Side-chain replacements in a nanobody designed against a SnoaL-like domain protein

The target was a SnoaL-like domain protein from Comamonadaceae, possibly one domain of a longer chain. The site comprised strand residues and nearby helical and loop surface. All structures and binding effects below were inferred by computation, and none was observed experimentally.

Target: MSDSPHSGLSDAQAAAVQAACASVVARYCHCADAREHAAFAELFAPDGVWTRPGMAMRGRDEIRRFMDARPTDHVTRHVCGSIHVEVIDQGHARGLSYTTVYRDPAYGGTGPAKLVQPQMVVDYRDEFVRIDGRWHIGARHTTVVFSDQA

Starting nanobody (VHH): EVQLVESGGGLVQAGDSLRLSCTASGRTSDIPVTAWFRQAPGKEREFVSVISWFVGYTDYADSVRGRFSISADSAKNTVYLQMNSLKPEDTAVYYCAVARVLRISEAGRPGAYDHWGQGTQVTVSS

Modelled complex:
């Protein structure tokens, strides 16, 4: 059908998709760390799937419920990097990224949180979907590669 | 291969507290989800509480929320159910059950769990 490497997208269009999907990955980290859980859930498609060890969530309501259950006295930073985005077509892309998570589980509420070794390093395997002109996570599969609990 | 042993049940008065334990043995390293169910005479098993300890997620049935709390000690392969302000309607056999993965909306479904304990009786007199 199309002999374009990006299924009918120009190189510039493909680069824009890669940037938009990478922005979703970064916004996930910011929303999680800022406890913006409604905005976090909206990063997923309405029927989006998120799997991680011991948990599976389908749809924004389940994702929001999971995020709302997080302890309020923890401080986290999700530091994302090594973001690779493969563009499939105008409405679909795949992602692979690494995220290092720092956490202070006993933060008292003032000043800098305690610097400790990372809680974990995870791989995210993402399927992105475009809905109404915006890119969302259709599926996120989380693998814990390093854990302070290992 | 996984074996679950509940303990801590007994006869108590209304308003008392009781702590149940569910200890797992066998191949337990990949089983981070533990739930409590209870079954009163003549009724179906009903969901009480669940924990996915690796991610720190907990949930409760509305009938026990605020009175019961679930916690885990992963070093001992043990999950606890602390039951405060007990009522006669809490009388039941309490079962623990485990799963490898929790689907949040499936927590109340007995079929979501792979292994079950034998149960421990809790009786609350008025």
């Amino acid at each position: 059908m199309s002999d374009s490497p990006h299924s009918g997208l120009s190189d510039a269009q493909a680069a824009a998709v890669q940037a938009a999907c990478a922005s979703v990955v970064a916004r996930y980290c910011h929303c999680a760390d800022a406890r913006e859980h409604a905005a976090f859930a909206e990063l997923f498609a309405p029927d989006g799937v998120w799997t991680r060890p011991g948990m599976a969530m389908r749809g924004r309501d389940e994702i929001r419920r999971f995020m709302d259950a997080r302890p309020t006295d923890h401080v986290t930073r999700h530091v994302c990097g090594s973001i690779h985005v493969e563009v499939i077509d105008q409405g679909h892309a795949r992602g692979l990224s690494y995220t290092t998570v720092y956490r202070d589980p006993a933060y008292g509420g003032t000043g800098p949180a305690k610097l400790v070794q990372p809680q974990m390093v995870v791989d995210y395997r993402d399927e992105f979907v475009r809905i109404d002109g915006r890119w969302h996570i259709g599926a996120r599969h989380t693998t814990v590669v390093f854990s302070d609990q290992a | 291969e996984v074996q679950l042993v509940e303990s801590g049940g007994g006869l108590v008065q209304a308003g008392d507290s009781l702590r149940l334990s569910c200890t797992a043995s066998g191949r337990t390293s990949d089983i981070p989800v533990t739930a409590w169910f209870r079954q009163a005479p003549g009724k179906e098993r009903e969901f009480v509480s669940v924990i996915s300890w690796f991610v720190g997620y907990t949930d409760y049935a509305d009938s026990v929320r605020g009175r019961f709390s679930i916690s885990a000690d992963s070093a001992k392969n043990t999950v606890y159910l602390q039951m405060n302000s007990l009522k006669p309607e809490d009388t039941a056999v309490y079962y623990c059950a485990v799963a490898r993965v929790l689907r949040i909306s499936e927590a109340g479904r007995p079929g979501a769990y792979d292994h079950w304990g034998q149960g421990t009786q809790v009786t609350v007199s008025s």

Each mutant was made from, and compared with, the best design so far, called the working design. Replacements always refer to the binder, and numbering is sequential along each chain.

(1) With p.Pro32Ala (CDR1), p.Phe54Lys (CDR2) and p.Ser105Asp (CDR3), the mutant was predicted to bind more poorly than the starting design. Binder Phe54 had rested on target Pro53 and Val144, whereas lysine found no stable partner. Binder Ser105 had hydrogen-bonded to target Glu62; aspartate paired with target Arg65 but put like charge beside Glu62. Either change may have outweighed the closer packing of binder Ala32 on target Gly54.

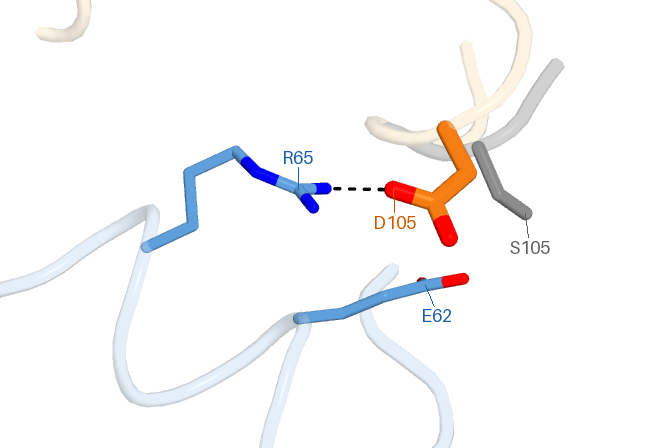
Close-up of p.Ser105Asp with target Glu62 and Arg65 (throughout, old side chain gray, new side chain orange, target residues blue). Dashes in these pictures mark polar contacts in a single prediction; the discussion ignores those that don't recur across predictions.

(2) With p.Ser52Arg and p.Val55Gly in CDR2, the modelled hold on the target loosened greatly. No reliable pose emerged. Binder Ser52 had hydrogen-bonded to the target Gly54 backbone, and binder Val55 had contacted target Arg52, Met55 and Phe66. Arginine may have crowded the interface, while glycine offered no side chain for packing.

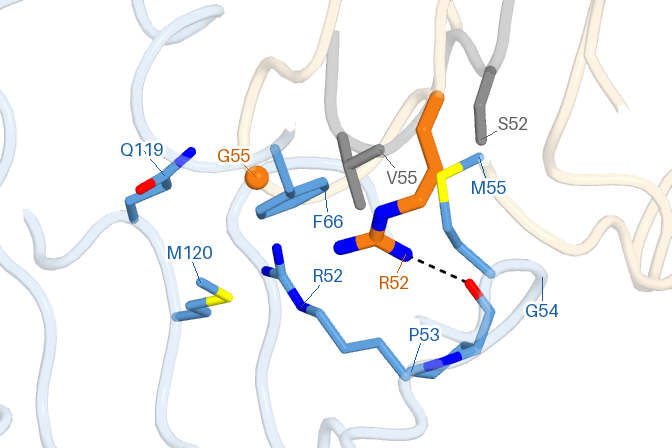
p.Ser52Arg and p.Val55Gly near target Arg52, Gly54, Met55 and Phe66.

(3) When p.Tyr57Trp (CDR2) and p.Leu102Phe (CDR3) were applied, computed binding went down sharply. The mutant could not be placed with confidence. Binder Tyr57 had covered target Met55, Phe66 and Ala69. Binder Leu102 had lain against target Met55 and formed backbone-to-backbone hydrogen bonds with target Gly54 and Ala56. Either larger side chain may have fitted badly.

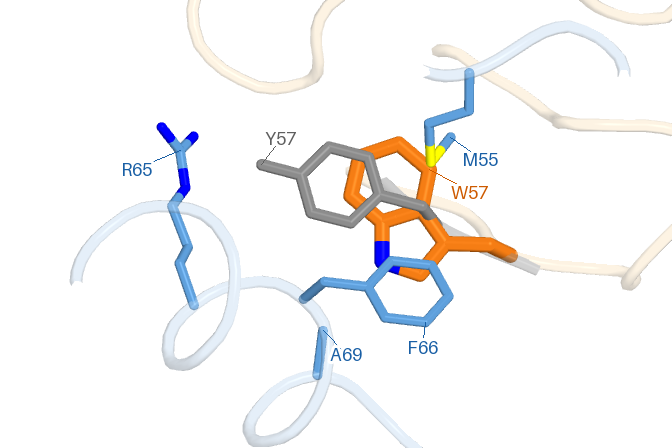
p.Tyr57Trp near target Met55, Phe66 and Ala69.

(4) Predicted affinity after p.Leu102Ala and p.Ser105Tyr stood far below that of the working design. The binding mode became uncertain. Alanine shortened the side chain that had met target Met55, and tyrosine put a bulky ring where serine had bonded to target Glu62.

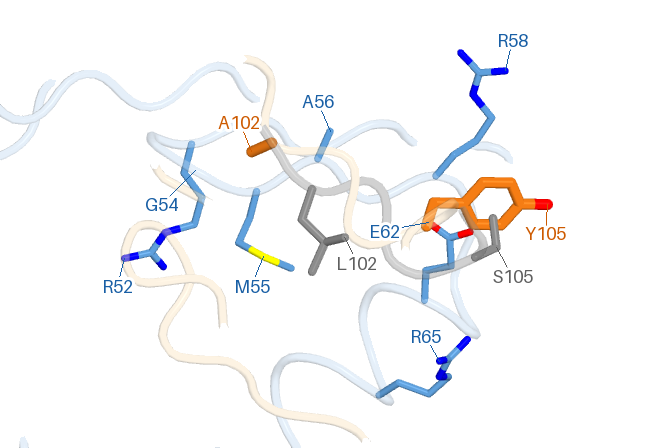
p.Leu102Ala and p.Ser105Tyr laid onto the earlier pose, with target Met55 and Glu62.

(5) For p.Tyr57Ile with p.Leu102Ser, expected affinity was greatly lowered. Again no dependable complex was obtained. Both replacements altered side chains that had rested on target Met55, suggesting that the fit around this methionine mattered.

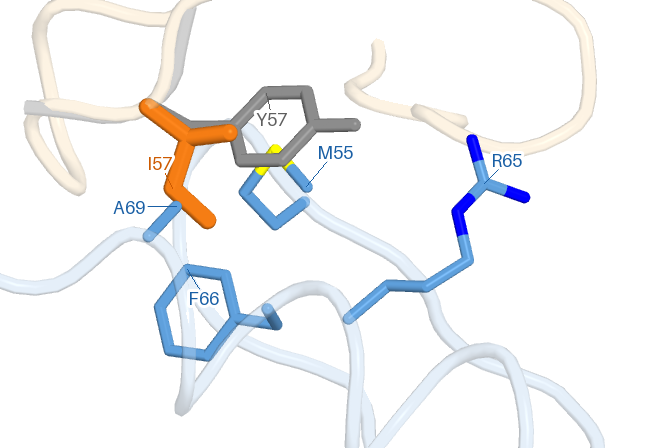
p.Tyr57Ile laid onto the earlier pose, with target Met55, Phe66 and Ala69.

(6) Carrying p.Gly56Asp, p.Tyr57Pro and p.Val101Met, the mutant was predicted to be a better binder. The pose shifted. Binder Gly56 had lacked a steady contact, but aspartate formed a salt bridge with target Arg103 and hydrogen bonds with target Arg52 and His74, plausibly suiting this basic patch. Binder Pro57 kept target Phe66 and reached Arg70, giving up Met55 and Ala69. Binder Met101 packed on target Gly54 and Met55, where valine had touched Met55 and Ala56. All three replacements entered the working design, their separate contributions unresolved.

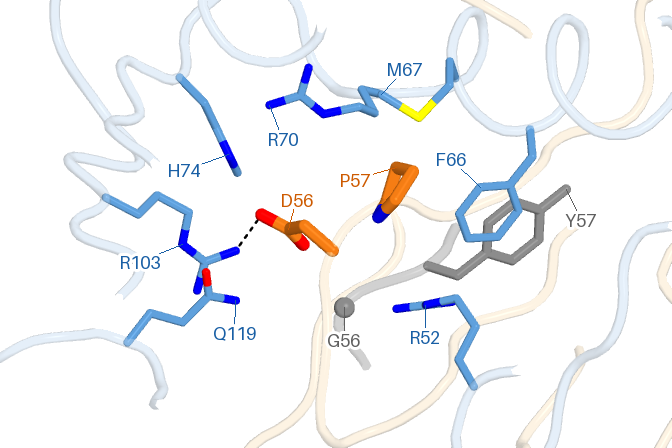
p.Gly56Asp and p.Tyr57Pro, with the old binder laid onto the new pose, near target Arg52, Phe66, Arg70, His74 and Arg103.

(7) With p.Phe54Met, p.Val55Pro and p.Asp56Pro, the predicted hold loosened. Binder Met54 packed against target Arg52, Pro53, Met120 and Val144, where phenylalanine now only grazed the surface. However, valine's packing on target Arg52 and Met120 disappeared, as did aspartate's polar bonds. Consecutive prolines may also have constrained CDR2 unfavorably.

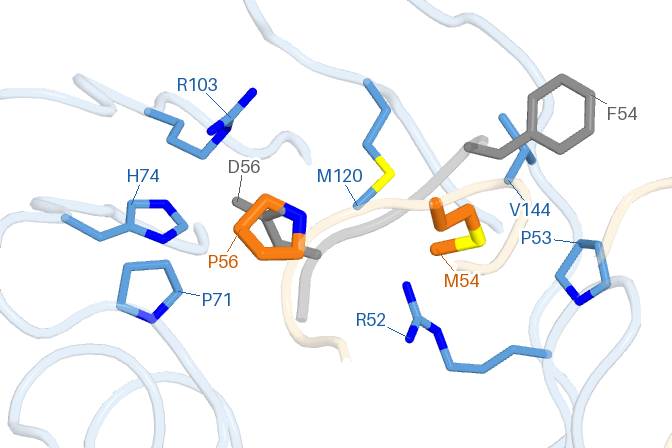
p.Asp56Pro and p.Phe54Met near target Arg52, Pro53, His74, Arg103 and Val144.

(8) On applying p.Pro57Arg and p.Ile104Met, modelled binding fell steeply. No credible pose remained. Binder Ile104, in CDR3, had nestled among target Met55, Met57, Glu62 and Phe66. Methionine was more flexible, while arginine introduced positive charge where proline had touched target Phe66 and Arg70; either could have been responsible.

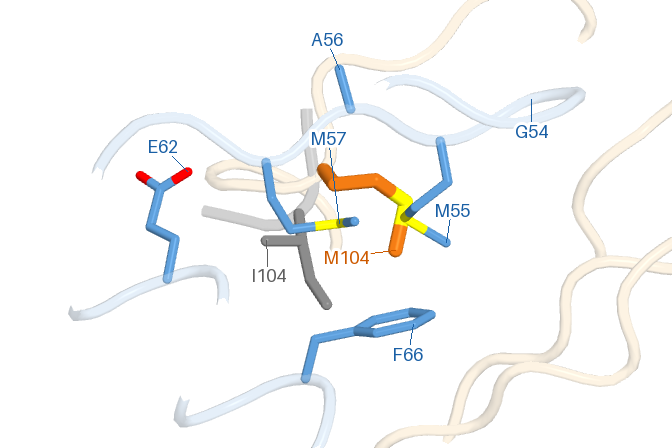
p.Ile104Met laid onto the earlier pose, with target Met55, Met57, Glu62 and Phe66.

(9) Computed affinity after p.Asp56Lys, p.Pro57Gln and p.Arg100Asn stood far below that of the working design. Binder Lys56 lay against target Gln149, without the former salt bridge to target Arg103; positive charge probably suited that basic patch poorly. Binder Gln57 retained target Phe66 but not Arg70. Binder position 100 only brushed target Gly54, before and after.

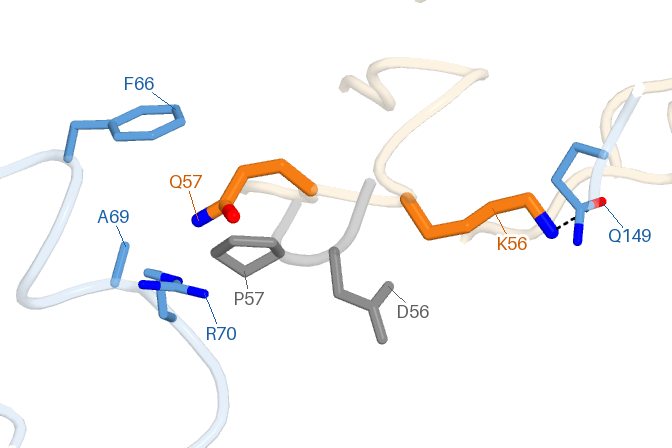
p.Asp56Lys and p.Pro57Gln, with the old binder laid onto the new pose, near target Phe66, Arg70 and Gln149.

(10) For p.Asp56Gly with p.Ile104Leu, predicted affinity was neither appreciably raised nor lowered. Leucine reproduced the contacts of isoleucine. Glycine gave up the aspartate's interactions, while binder Phe54 gained packing on target Pro53 and binder Pro57 on target Ala69. The salt bridge thus seemed dispensable in this combination. The working design was left unchanged.

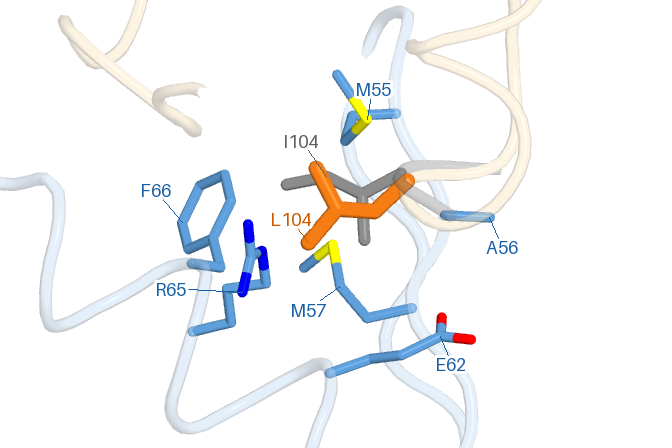
p.Ile104Leu among target Met55, Met57, Glu62 and Phe66.

(11) The mutant with p.Asp56Asn and p.Leu102Pro was predicted to be a much poorer binder. Its placement was unreliable. Asparagine removed a charge, but so had glycine in mutant 10. Suspicion therefore fell more on proline, which lacks an amide hydrogen and could have disrupted backbone pairing with target Gly54 and Ala56.

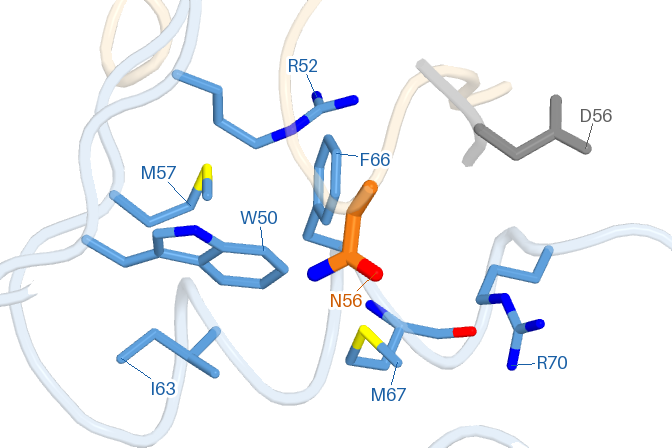
p.Asp56Asn laid onto the earlier pose, with target Arg52, Phe66 and Arg70.

(12) With p.Phe54Val and p.Arg100Ser, the computed hold weakened. Binder Val54 packed on target Pro53 and Val144, in place of phenylalanine's glancing contacts, and binder position 100 remained peripheral. The contacts did not explain the decline.

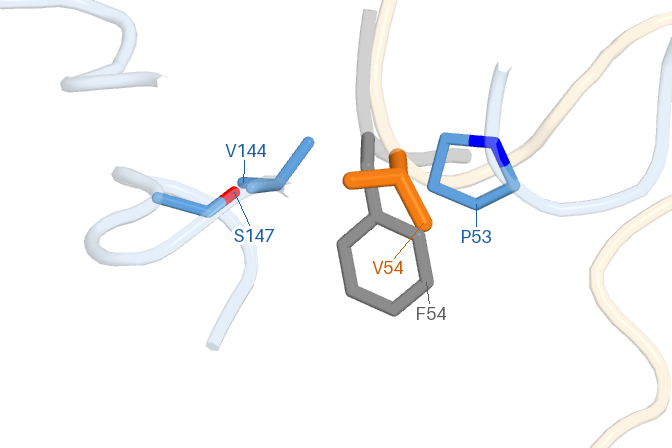
p.Phe54Val near target Pro53, Val144 and Ser147.

(13) When p.Val55Ile and p.Leu102Gln were introduced, predicted binding went down markedly. Binder Ile55 kept target Arg52 and exchanged Met120 for Phe66. Binder Gln102 preserved both the backbone pairing and the contact with target Met55. Lost contacts could hardly account for the drop, although a polar amide may have suited methionine less well than leucine did.

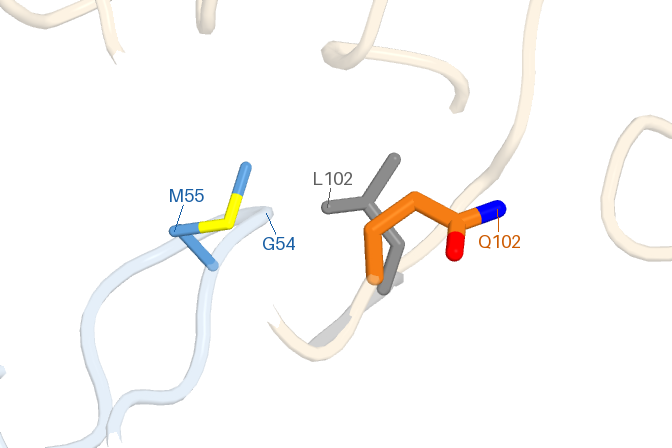
p.Leu102Gln beside target Gly54 and Met55.

(14) Modelled affinity after p.Pro32Leu and p.Ile104Phe stood above that of the working design. Binder Leu32 extended proline's contact with target Pro53 to Gly54. Binder Phe104 retained isoleucine's packing on target Met55, Met57 and Phe66 and its backbone bond to Ala56, and added packing on Arg65 and a backbone hydrogen bond to Glu62. Fuller nonpolar coverage at either position may have helped. Both replacements were carried forward.

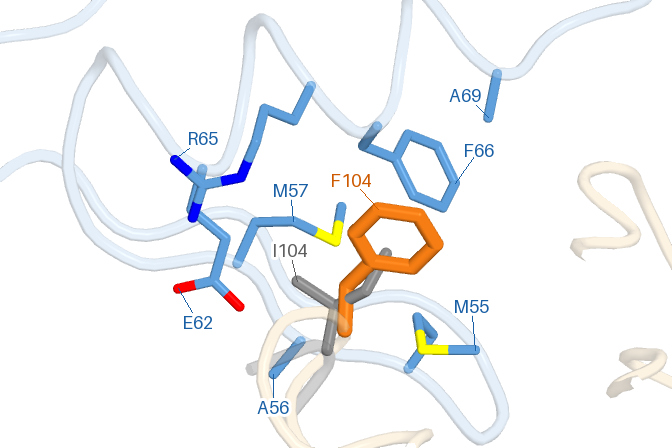
p.Ile104Phe among target Met55, Met57, Glu62, Arg65 and Phe66.

(15) For p.Pro57Arg with p.Leu102Phe, expected affinity was severely lowered. No trustworthy pose was found. The replaced residues had packed on target Phe66 and Met55, respectively. Each replacement had already appeared in a strongly disfavored mutant, but neither was tested alone.

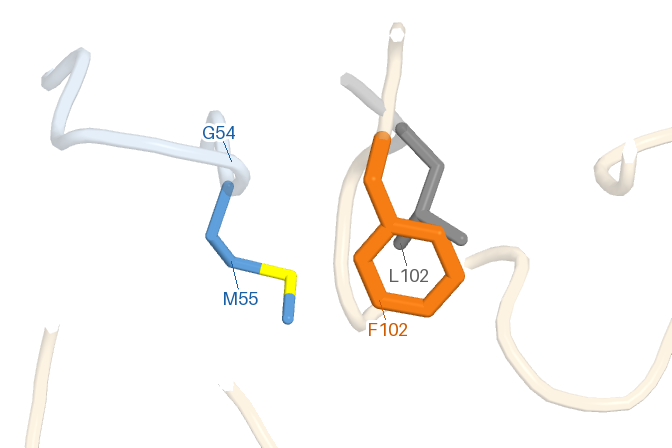
p.Leu102Phe laid onto the earlier pose, with target Gly54 and Met55.

(16) With p.Trp53Arg and p.Pro57Tyr, the mutant was predicted to bind better than the working design. The restored binder Tyr57 spanned target Met55, Phe66 and Ala69, where proline had reached only Phe66. Binder Arg53 merely skimmed target Pro53 and Gln149, and tryptophan had made no lasting contact. Tyrosine's broader packing was the likelier cause, though it was not isolated. Both replacements were retained.

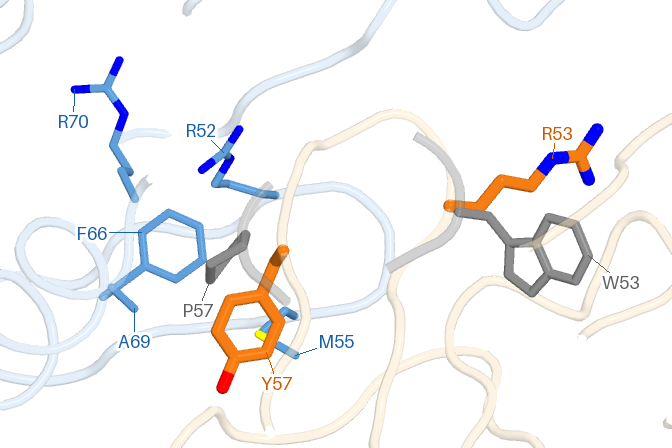
p.Pro57Tyr and p.Trp53Arg near target Arg52, Met55, Phe66 and Ala69.

(17) With p.Val33Pro, p.Arg100Asp and p.Arg103Pro, the predicted hold loosened greatly. Binder Arg103 had formed a salt bridge with target Glu62 and packed against target Arg58 despite their like charges; proline scarcely reached the target. Binder Pro33 kept valine's contact with target Gly54, but binder Leu32 lost its packing, and position 100 stayed marginal. The missing salt bridge and altered loop shapes may both have contributed.

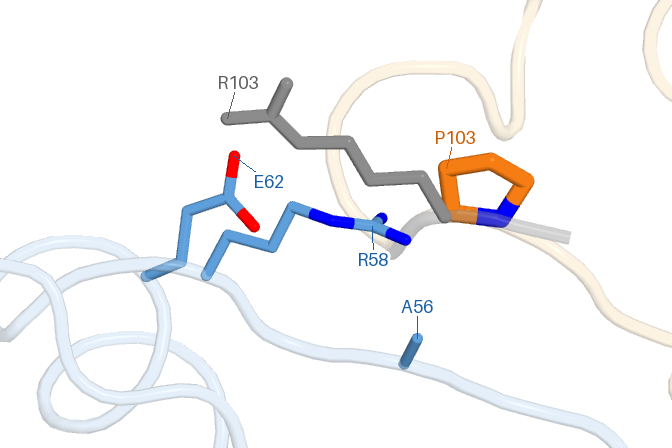
p.Arg103Pro near target Ala56, Arg58 and Glu62.

Mutant 16 was the best design overall, with a confidently modelled interface and predicted binding far above that of the start. It carried p.Pro32Leu, p.Trp53Arg, p.Gly56Asp, p.Val101Met and p.Ile104Phe.

Final nanobody: EVQLVESGGGLVQAGDSLRLSCTASGRTSDILVTAWFRQAPGKEREFVSVISRFVDYTDYADSVRGRFSISADSAKNTVYLQMNSLKPEDTAVYYCAVARMLRFSEAGRPGAYDHWGQGTQVTVSS

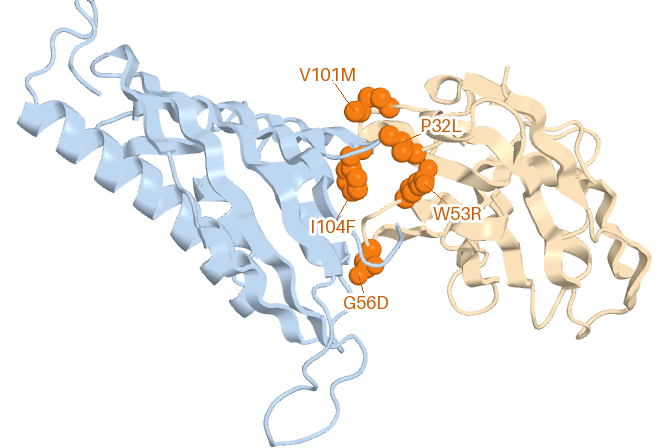
The final complex, with the target pale blue, the binder pale orange and side chains differing from the start as orange spheres.

The predictions favored a binder that paired its backbone with target Gly54 and Ala56 and surrounded target Met55 and Phe66 with nonpolar side chains. Binder Leu102 and Phe104 supplied that pairing and packing, supported by aromatic Tyr57 and by nonpolar Leu32, Val33 and Met101 around target Gly54. Polar partners lay alongside: binder Arg103 and the small, uncharged Ser105 for target Glu62, and binder Asp56 for target Arg103, although glycine at 56 was tolerated in one combination.

Every mutant that replaced binder Leu102 fared far worse in the models, and every one that replaced binder Phe54 or Val55 also declined. The predictions likewise argued against lysine at binder position 56, arginine at 52 or 57, and proline at 103. Because replacements were always tested in groups, these preferences remained inferences about individual residues.